# Designing an antibody against a type 3 secretion system pilotin

How do you cover a protein surface that mixes positive charge with oily side chains? Arginines need polar partners when buried, while neighbouring aromatic rings suit nonpolar company. That is the problem posed by our site on a type 3 secretion system pilotin from Gammaproteobacteria. Every structure and binding outcome here is a computer prediction, with nothing measured.

The target sequence: MLLPLALLLGGCVSQPAPMSPKVTVGGSVGGVSLQARQAQLRLRLYAVVQGRMQTIAERRYRVSGLPLRYAFDLEVDRLEGEALYLRTELSWVGVAAVQASAWQQVAAGVDERVRLVRRDCFPNCTAARPEERSGND

Our starting antibody Fv: VH: EVQLVESGGGLVQPGGSLRLSCEASEINFENTFMNWVRQAPGKGLEWVSIIDGNGLTLYADSVKGRFTISRDNSKNTMYLQMNSLRAEDTAVYYCARGDVSFVFDFWGQGTLVTVSS VL: QSVLTQPPSVSAAPGQKVTISCSGSSSYIGNNNVSWYQQLPGTAPKLLIYDNNVRPSGIPDRFSGSKSGTSATLGITGLQTGDEADYYCGTDDSSVPRAVFGGGTKLTVL

A model of the two together, with the target as the first chain:
Amino acid sequence: MLLPLALLLGGCVSQPAPMSPKVTVGGSVGGVSLQARQAQLRLRLYAVVQGRMQTIAERRYRVSGLPLRYAFDLEVDRLEGEALYLRTELSWVGVAAVQASAWQQVAAGVDERVRLVRRDCFPNCTAARPEERSGND
Amino acid sequence: EVQLVESGGGLVQPGGSLRLSCEASEINFENTFMNWVRQAPGKGLEWVSIIDGNGLTLYADSVKGRFTISRDNSKNTMYLQMNSLRAEDTAVYYCARGDVSFVFDFWGQGTLVTVSS
Amino acid sequence: QSVLTQPPSVSAAPGQKVTISCSGSSSYIGNNNVSWYQQLPGTAPKLLIYDNNVRPSGIPDRFSGSKSGTSATLGITGLQTGDEADYYCGTDDSSVPRAVFGGGTKLTVL
Repeated sequence: MLLPLALLLGGCVSQPAPMSPKVTVGGSVGGVSLQARQAQLRLRLYAVVQGRMQTIAERRYRVSGLPLRYAFDLEVDRLEGEALYLRTELSWVGVAAVQASAWQQVAAGVDERVRLVRRDCFPNCTAARPEERSGND
Repeated sequence: EVQLVESGGGLVQPGGSLRLSCEASEINFENTFMNWVRQAPGKGLEWVSIIDGNGLTLYADSVKGRFTISRDNSKNTMYLQMNSLRAEDTAVYYCARGDVSFVFDFWGQGTLVTVSS
Repeated sequence: QSVLTQPPSVSAAPGQKVTISCSGSSSYIGNNNVSWYQQLPGTAPKLLIYDNNVRPSGIPDRFSGSKSGTSATLGITGLQTGDEADYYCGTDDSSVPRAVFGGGTKLTVL
């Protein structure tokens, strides 16, 4: 196994930078039916850093079904034992209106299930009636 | 329809304390996000704090460490404990229902807090 | 000094149309949905528009909202004297989980 390394040693003289250890915050998102529609999920991860809650990561997923498996791969030294929180919003592709959402505390290394809570207008959180009155004025 | 009723406002000296209440009706209170939003006289709206159905809380920087939001789901009631009050805390305090997108779809009538010597 | 800028006042005659602007940065309006609130004199705010352009049940269709880039607009057509109020935009802060509001716009109906 060491004989093939001769070519790699010639090409790998530069030393790679040390990698910070990483942990995963992840799990599943569910709790609503997408009703055969395409949706976007916006997930924002927050940490309390020196007494202030800050966004430390954001992911967006385009999905046609739930549950969604999501993950944030984070450097351990950024977390330093701080509490983590996850904010999740679901909207239909091409429509800005939020249909369902969730807020929860989460932990690295735990399979964190997100259960979306519907808005009252779900699944039709949209503007304006489709019909316009034509004036005979 | 959701109805929100604030109480507990009044006159208090700087450095004093006051506790506001917001009683909610006709909602599943355990699954709602509840907020305090304030408005100083002649001024605009300022978000103060939010609490979720499980008791997770967030605060505006201007009140952090002095105000404590809490809830009693068995009474459908949210509270705001205000300590170390300052003149700039003088405002009408509204309770409002809003989700994590910070859309405030129902508001109470407000309760006036005056911090003055 | 609000992170969302609104004109302090606008005015128009009954039956006319007005628009009220709300501008911010990408950390506010650019990346987040905008809501609008009406505050009639001596009353609590009421939600008019949420998620940029969605009307809650009971809001007439003469109220409309839009968003482009870092700017949002409330439109009011067929002005009535009862529309005389303060109007606030509100949105999310992308970097800190908090709500922010514009400074408000006083609408005077002539």

HC and LC mark the antibody's heavy and light chains, each numbered sequentially, and residues without a chain label belong to the target. At the outset, HC F33, L56, L58 and V100 gather around W103, while aspartates from both chains pair with target arginines. Each trial mutates the best design so far, the incumbent, and is compared with it.

Trial 1. We begin with HC S101Y + LC N31W, which scores far below the incumbent. HC S101, in CDR-H3, normally hydrogen bonds to E89, and LC N31, in CDR-L1, bonds through its backbone to R42. The variant yields no reliable pose, so we cannot inspect its contacts. Either large ring might crowd a close polar approach. We keep the starting design.

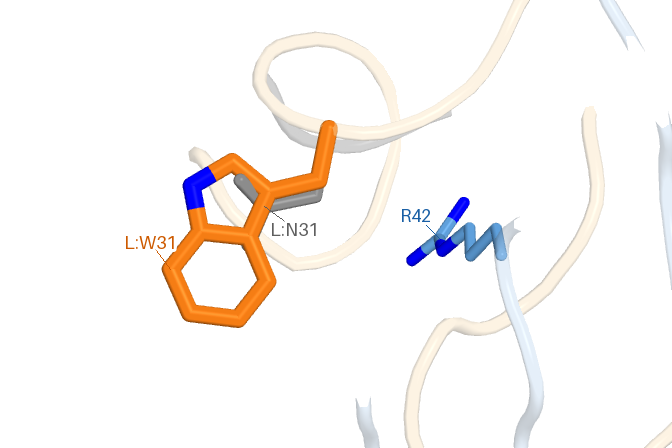
LC N31W near R42, with the variant laid onto the earlier design's pose, the old side chain gray, the new one orange and the target blue. In every panel, a dashed line is a polar contact in that particular model; a bond that most other predictions lack is treated as absent in the text.

Trial 2. LC S95T leaves predicted affinity about the same. This CDR-L3 residue makes a backbone-to-backbone hydrogen bond with T55, and threonine preserves it. A main-chain bond probably has little use for an extra methyl group. The incumbent stays.

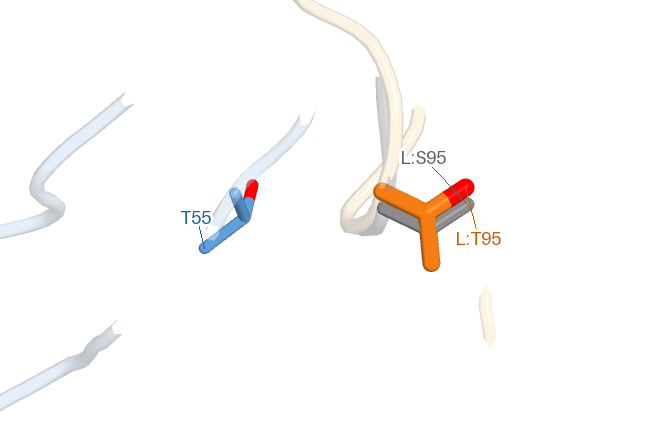
LC S95T beside T55.

Trial 3. LC N33Y + LC S94T is predicted to diminish binding sharply. In the incumbent, LC N33 hydrogen bonds to the backbone of A96, and the backbone of LC S94 bonds to T55. The variant cannot be placed with confidence. Tyrosine is the bigger change and may not fit where a short amide meets the target's loop, but we cannot separate the mutations. Neither is kept.

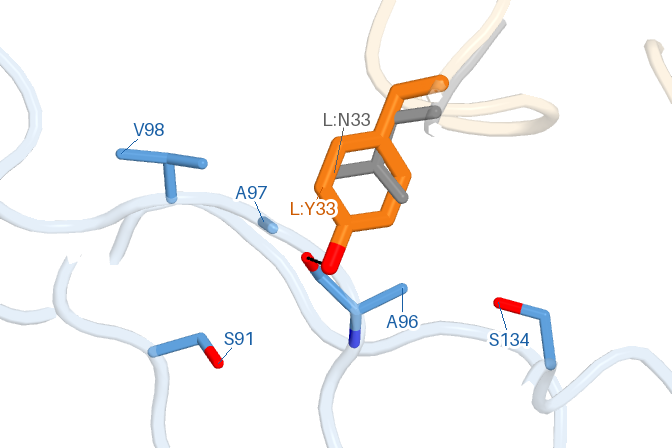
LC N33Y with A96, A97 and V98.

Trial 4. With HC D52Y + LC V54W, predicted affinity is lower. In CDR-H2, tyrosine rests against W103, which aspartate only grazed, and in CDR-L2, tryptophan leans on T126 as valine did. HC N54 gains a bond to the backbone of W103, but HC V100 loses its packing there and meets the target's S101. The added bulk may disturb an existing fit, and we move on without it.

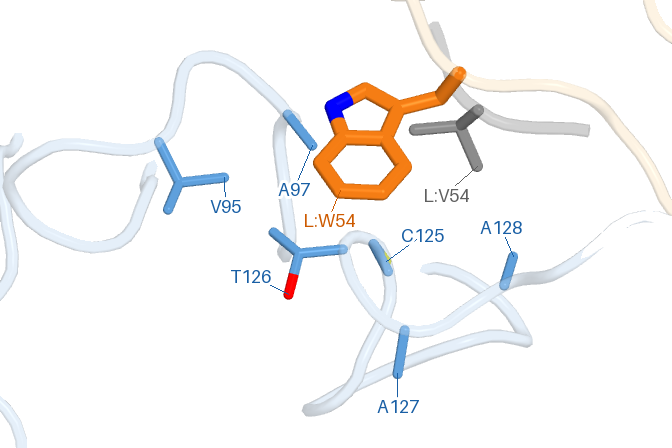
LC V54W among C125, T126 and A127.

Trial 5. HC N54D + LC Y50H scores above the incumbent. HC position 54 makes no stable contact before or after. At LC framework position 50, tyrosine brushes R119, C121 and C125, while histidine brushes just R119 and C121. These contacts do not explain the gain, although added negative charge could suit an arginine-rich site. Both mutations go forward.

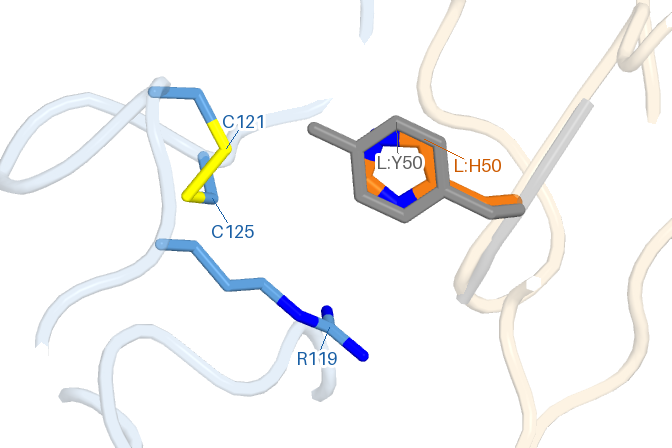
LC Y50H near R119, C121 and C125.

Trial 6. LC N52D, in CDR-L2, is predicted to diminish binding. Asparagine lightly touches A96, and aspartate has no lasting contact. So faint a loss explains little, but we do see that negative charge is not favored everywhere. The incumbent stands.

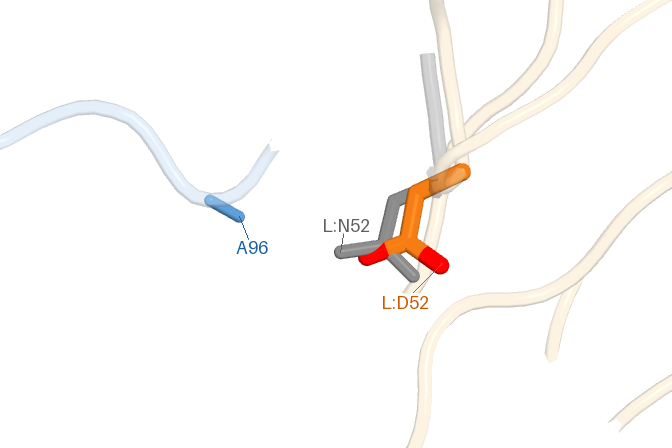
LC N52D near A96.

Trial 7. Predicted affinity is higher with HC N28T + HC D52T. HC position 28, in CDR-H1, has no persistent target contact either way, and threonine at HC 52 gives up aspartate's glancing touch on W103. Elsewhere, HC F102 now packs against W103, while HC L56 leaves Q104. Removing a charge beside the tryptophan may help its neighbours settle, though neither mutation is tested alone. This pair joins the incumbent.

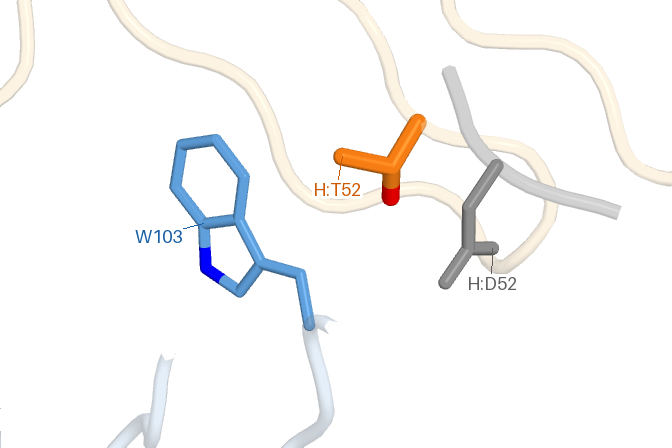
HC D52T beside W103.

Trial 8. LC N31G + LC N53H scores far below the incumbent. Glycine retains the backbone bond to R42, but histidine loses the packing that LC N53, in CDR-L2, makes against A127. That lost fit could matter, as could a more flexible CDR-L1. We discard the pair.

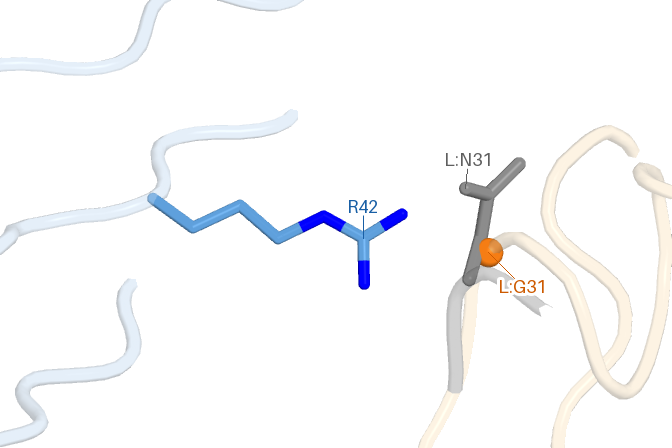
LC N31G beside R42.

Trial 9. For LC D51Y + LC S94T, predicted affinity is much lower. LC D51, in CDR-L2, forms a salt bridge with R119, bonds to the backbone of V98 and lies against A97. Tyrosine packs against A96 and A97, but loses the V98 bond and offers R119 only a neutral hydrogen bond. LC N33 also lets go of A96, and LC N53 of A127. Since LC T94 keeps its bond to T55, the missing aspartate is the likelier cause. The incumbent is unchanged.

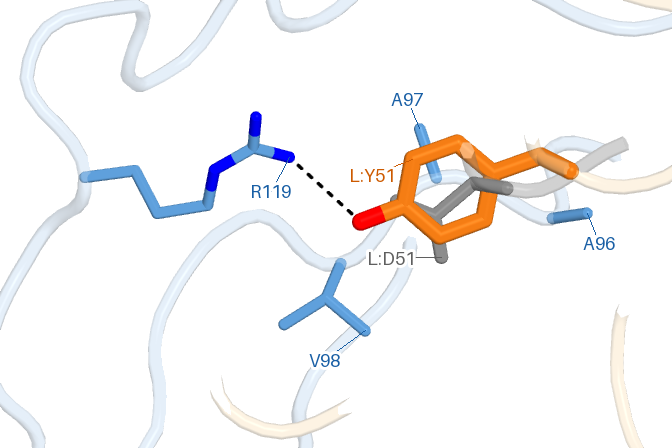
LC D51Y with A96, A97, V98 and R119.

Trial 10. HC V100Q + LC N52F is predicted to diminish binding. HC V100, in CDR-H3, nestles against R87 and the target's S101, A102 and W103. Glutamine keeps the backbone bond to R87 and adds a hydrogen bond to the target's S101, but both it and HC F102 stop packing against R87. LC F52 only skims A96, as asparagine did. Nonpolar contact with the arginine may be worth more than the new bond. Neither mutation stays.

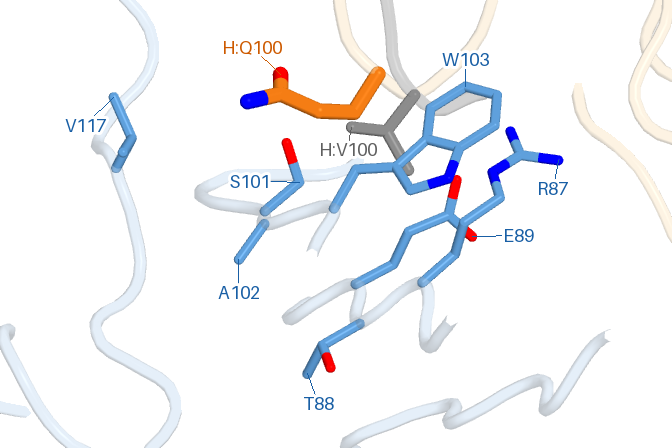
HC V100Q with the target's R87, S101, A102 and W103.

Trial 11. LC S95I scores level with the incumbent. Isoleucine keeps serine's backbone bonding to T55. Together with the earlier threonine, this suggests that the main chain does the work here. We retain serine.

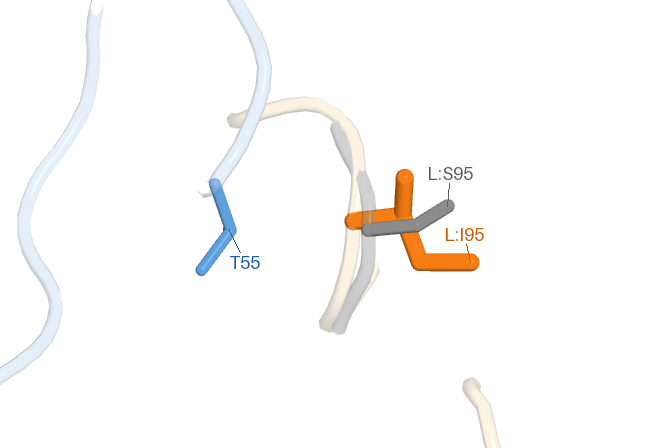
LC S95I beside T55.

Trial 12. Predicted affinity is far lower with HC V100W + LC N53F. No dependable pose emerges to show what replaces valine's contacts around R87 and W103, or asparagine's with A127. Each position has now been enlarged in different ways with poorer results, which suggests limited room, although always with another mutation present. We keep the incumbent.

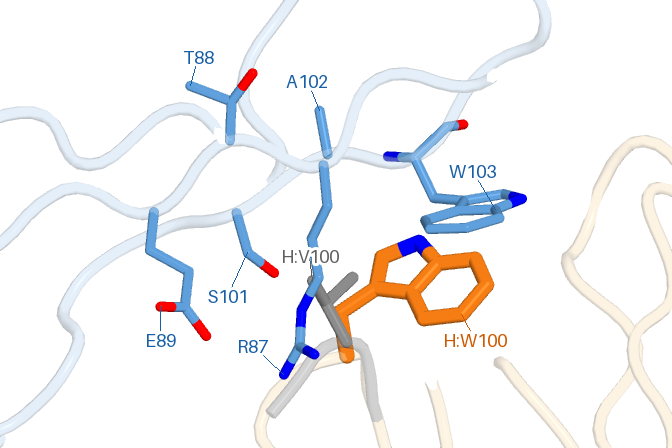
HC V100W with R87, E89 and W103.

Trial 13. LC N52Q + LC S57G, both in CDR-L2, scores below the incumbent. Glutamine keeps a faint touch on A96, and glycine loses serine's faint touch on E132. LC N32 gains a hydrogen bond to R44, and LC H50 one to R119, but HC F102 comes away from W103. Again, new polar bonds may fail to repay lost packing. The pair is set aside.

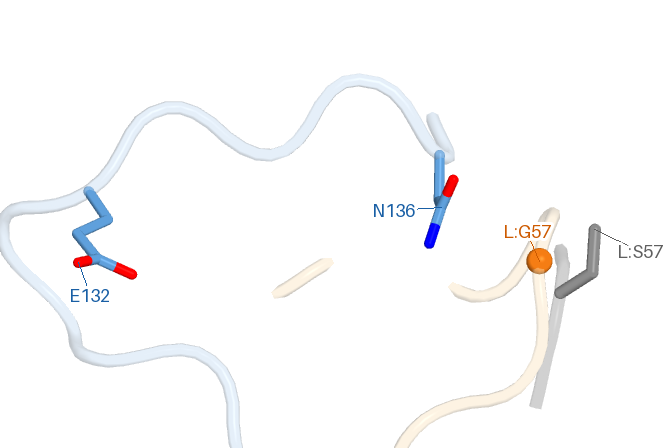
LC S57G near E132 and N136.

Trial 14. LC P97F, in CDR-L3, is predicted to boost binding. Proline packs against Y46, M53 and W103. Phenylalanine keeps these partners, reaches R87 and adds a backbone-to-backbone hydrogen bond with M53. Its ring plausibly fills this patch better, and unlike proline it has a backbone NH to donate. HC K64 also gains a bond to the backbone of G51, and LC N32 one to R44, while HC L58 and V100 shed some packing. This mutation alone accounts for the gain, and we carry it forward.

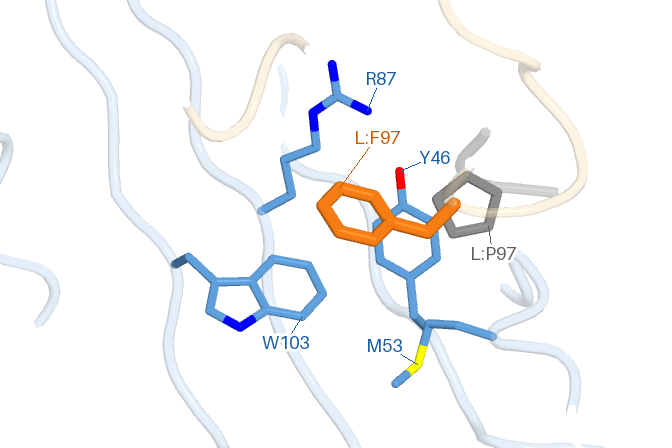
LC P97F among Y46, M53, R87 and W103.

Trial 15. LC N31W + LC V96L makes little difference to predicted affinity. Tryptophan preserves the backbone bond to R42, and LC N32 gains a hydrogen bond to that arginine. In CDR-L3, leucine extends valine's contact with R52 to include Q54. Tryptophan's acceptance here points toward HC S101Y as the trouble in trial 1, though the background has changed. The incumbent remains.

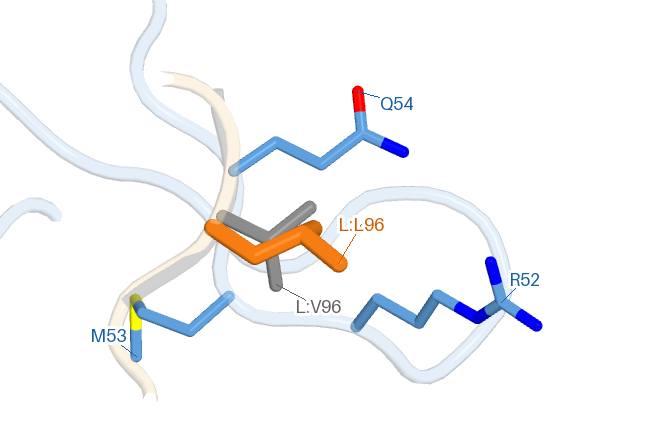
LC V96L beside R52, M53 and Q54.

Trial 16. With HC F33Y + LC D92A, predicted affinity is lower. In CDR-H1, tyrosine packs against W103 just as phenylalanine does. In CDR-L3, alanine replaces the salt bridge to R87 with a marginal contact. Leaving that arginine without its charged partner is the likelier cost, though the added hydroxyl could contribute. Neither mutation is kept.

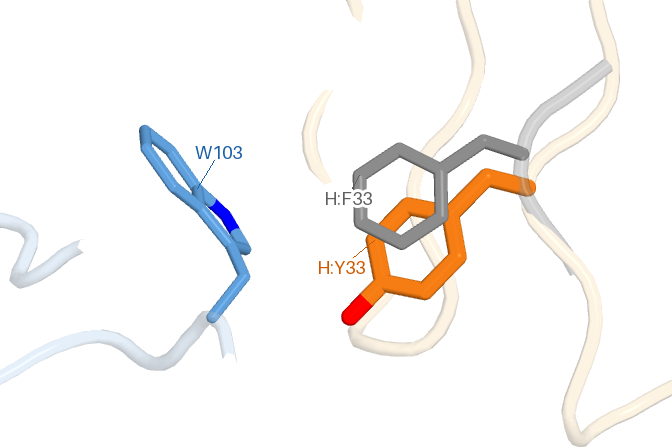
HC F33Y beside W103.

The best design is therefore the one from trial 14. It carries HC N28T + HC D52T + HC N54D + LC Y50H + LC P97F, has a confidently modelled interface, and scores far above the starting antibody.

Its sequence: VH: EVQLVESGGGLVQPGGSLRLSCEASEITFENTFMNWVRQAPGKGLEWVSIITGDGLTLYADSVKGRFTISRDNSKNTMYLQMNSLRAEDTAVYYCARGDVSFVFDFWGQGTLVTVSS VL: QSVLTQPPSVSAAPGQKVTISCSGSSSYIGNNNVSWYQQLPGTAPKLLIHDNNVRPSGIPDRFSGSKSGTSATLGITGLQTGDEADYYCGTDDSSVFRAVFGGGTKLTVL

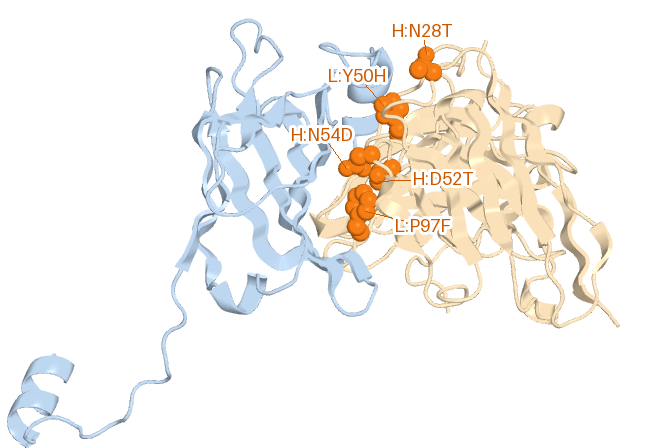
The whole final complex, with the target pale blue, the antibody pale orange and side chains that differ from the start as orange spheres.

So what does this target want? The predictions favor a largely nonpolar cover over Y46, M53 and W103, supplied by HC F33, L56, L58 and V100 and by LC F97. An aromatic ring at LC 97 has the clearest support. HC 100 appears to prefer compact valine, and HC 52 a small neutral residue, with threonine resting against W103 in the final model.

Around that core, they favor aspartates placed directly against arginines: LC D51 with R119 and LC D92 with R87. HC D61 with R52 and HC D99 with R119 complete the pattern, though neither was varied. Small polar residues appear to suit HC 101, LC 33 and LC 53, while LC 95 binds through its backbone and tolerates threonine or isoleucine.

With the caution that most evidence comes from paired mutations, the predictions argue against removing those salt bridges, putting large rings at those small polar positions or HC 100, replacing LC N52, and trading established packing for extra hydrogen bonds.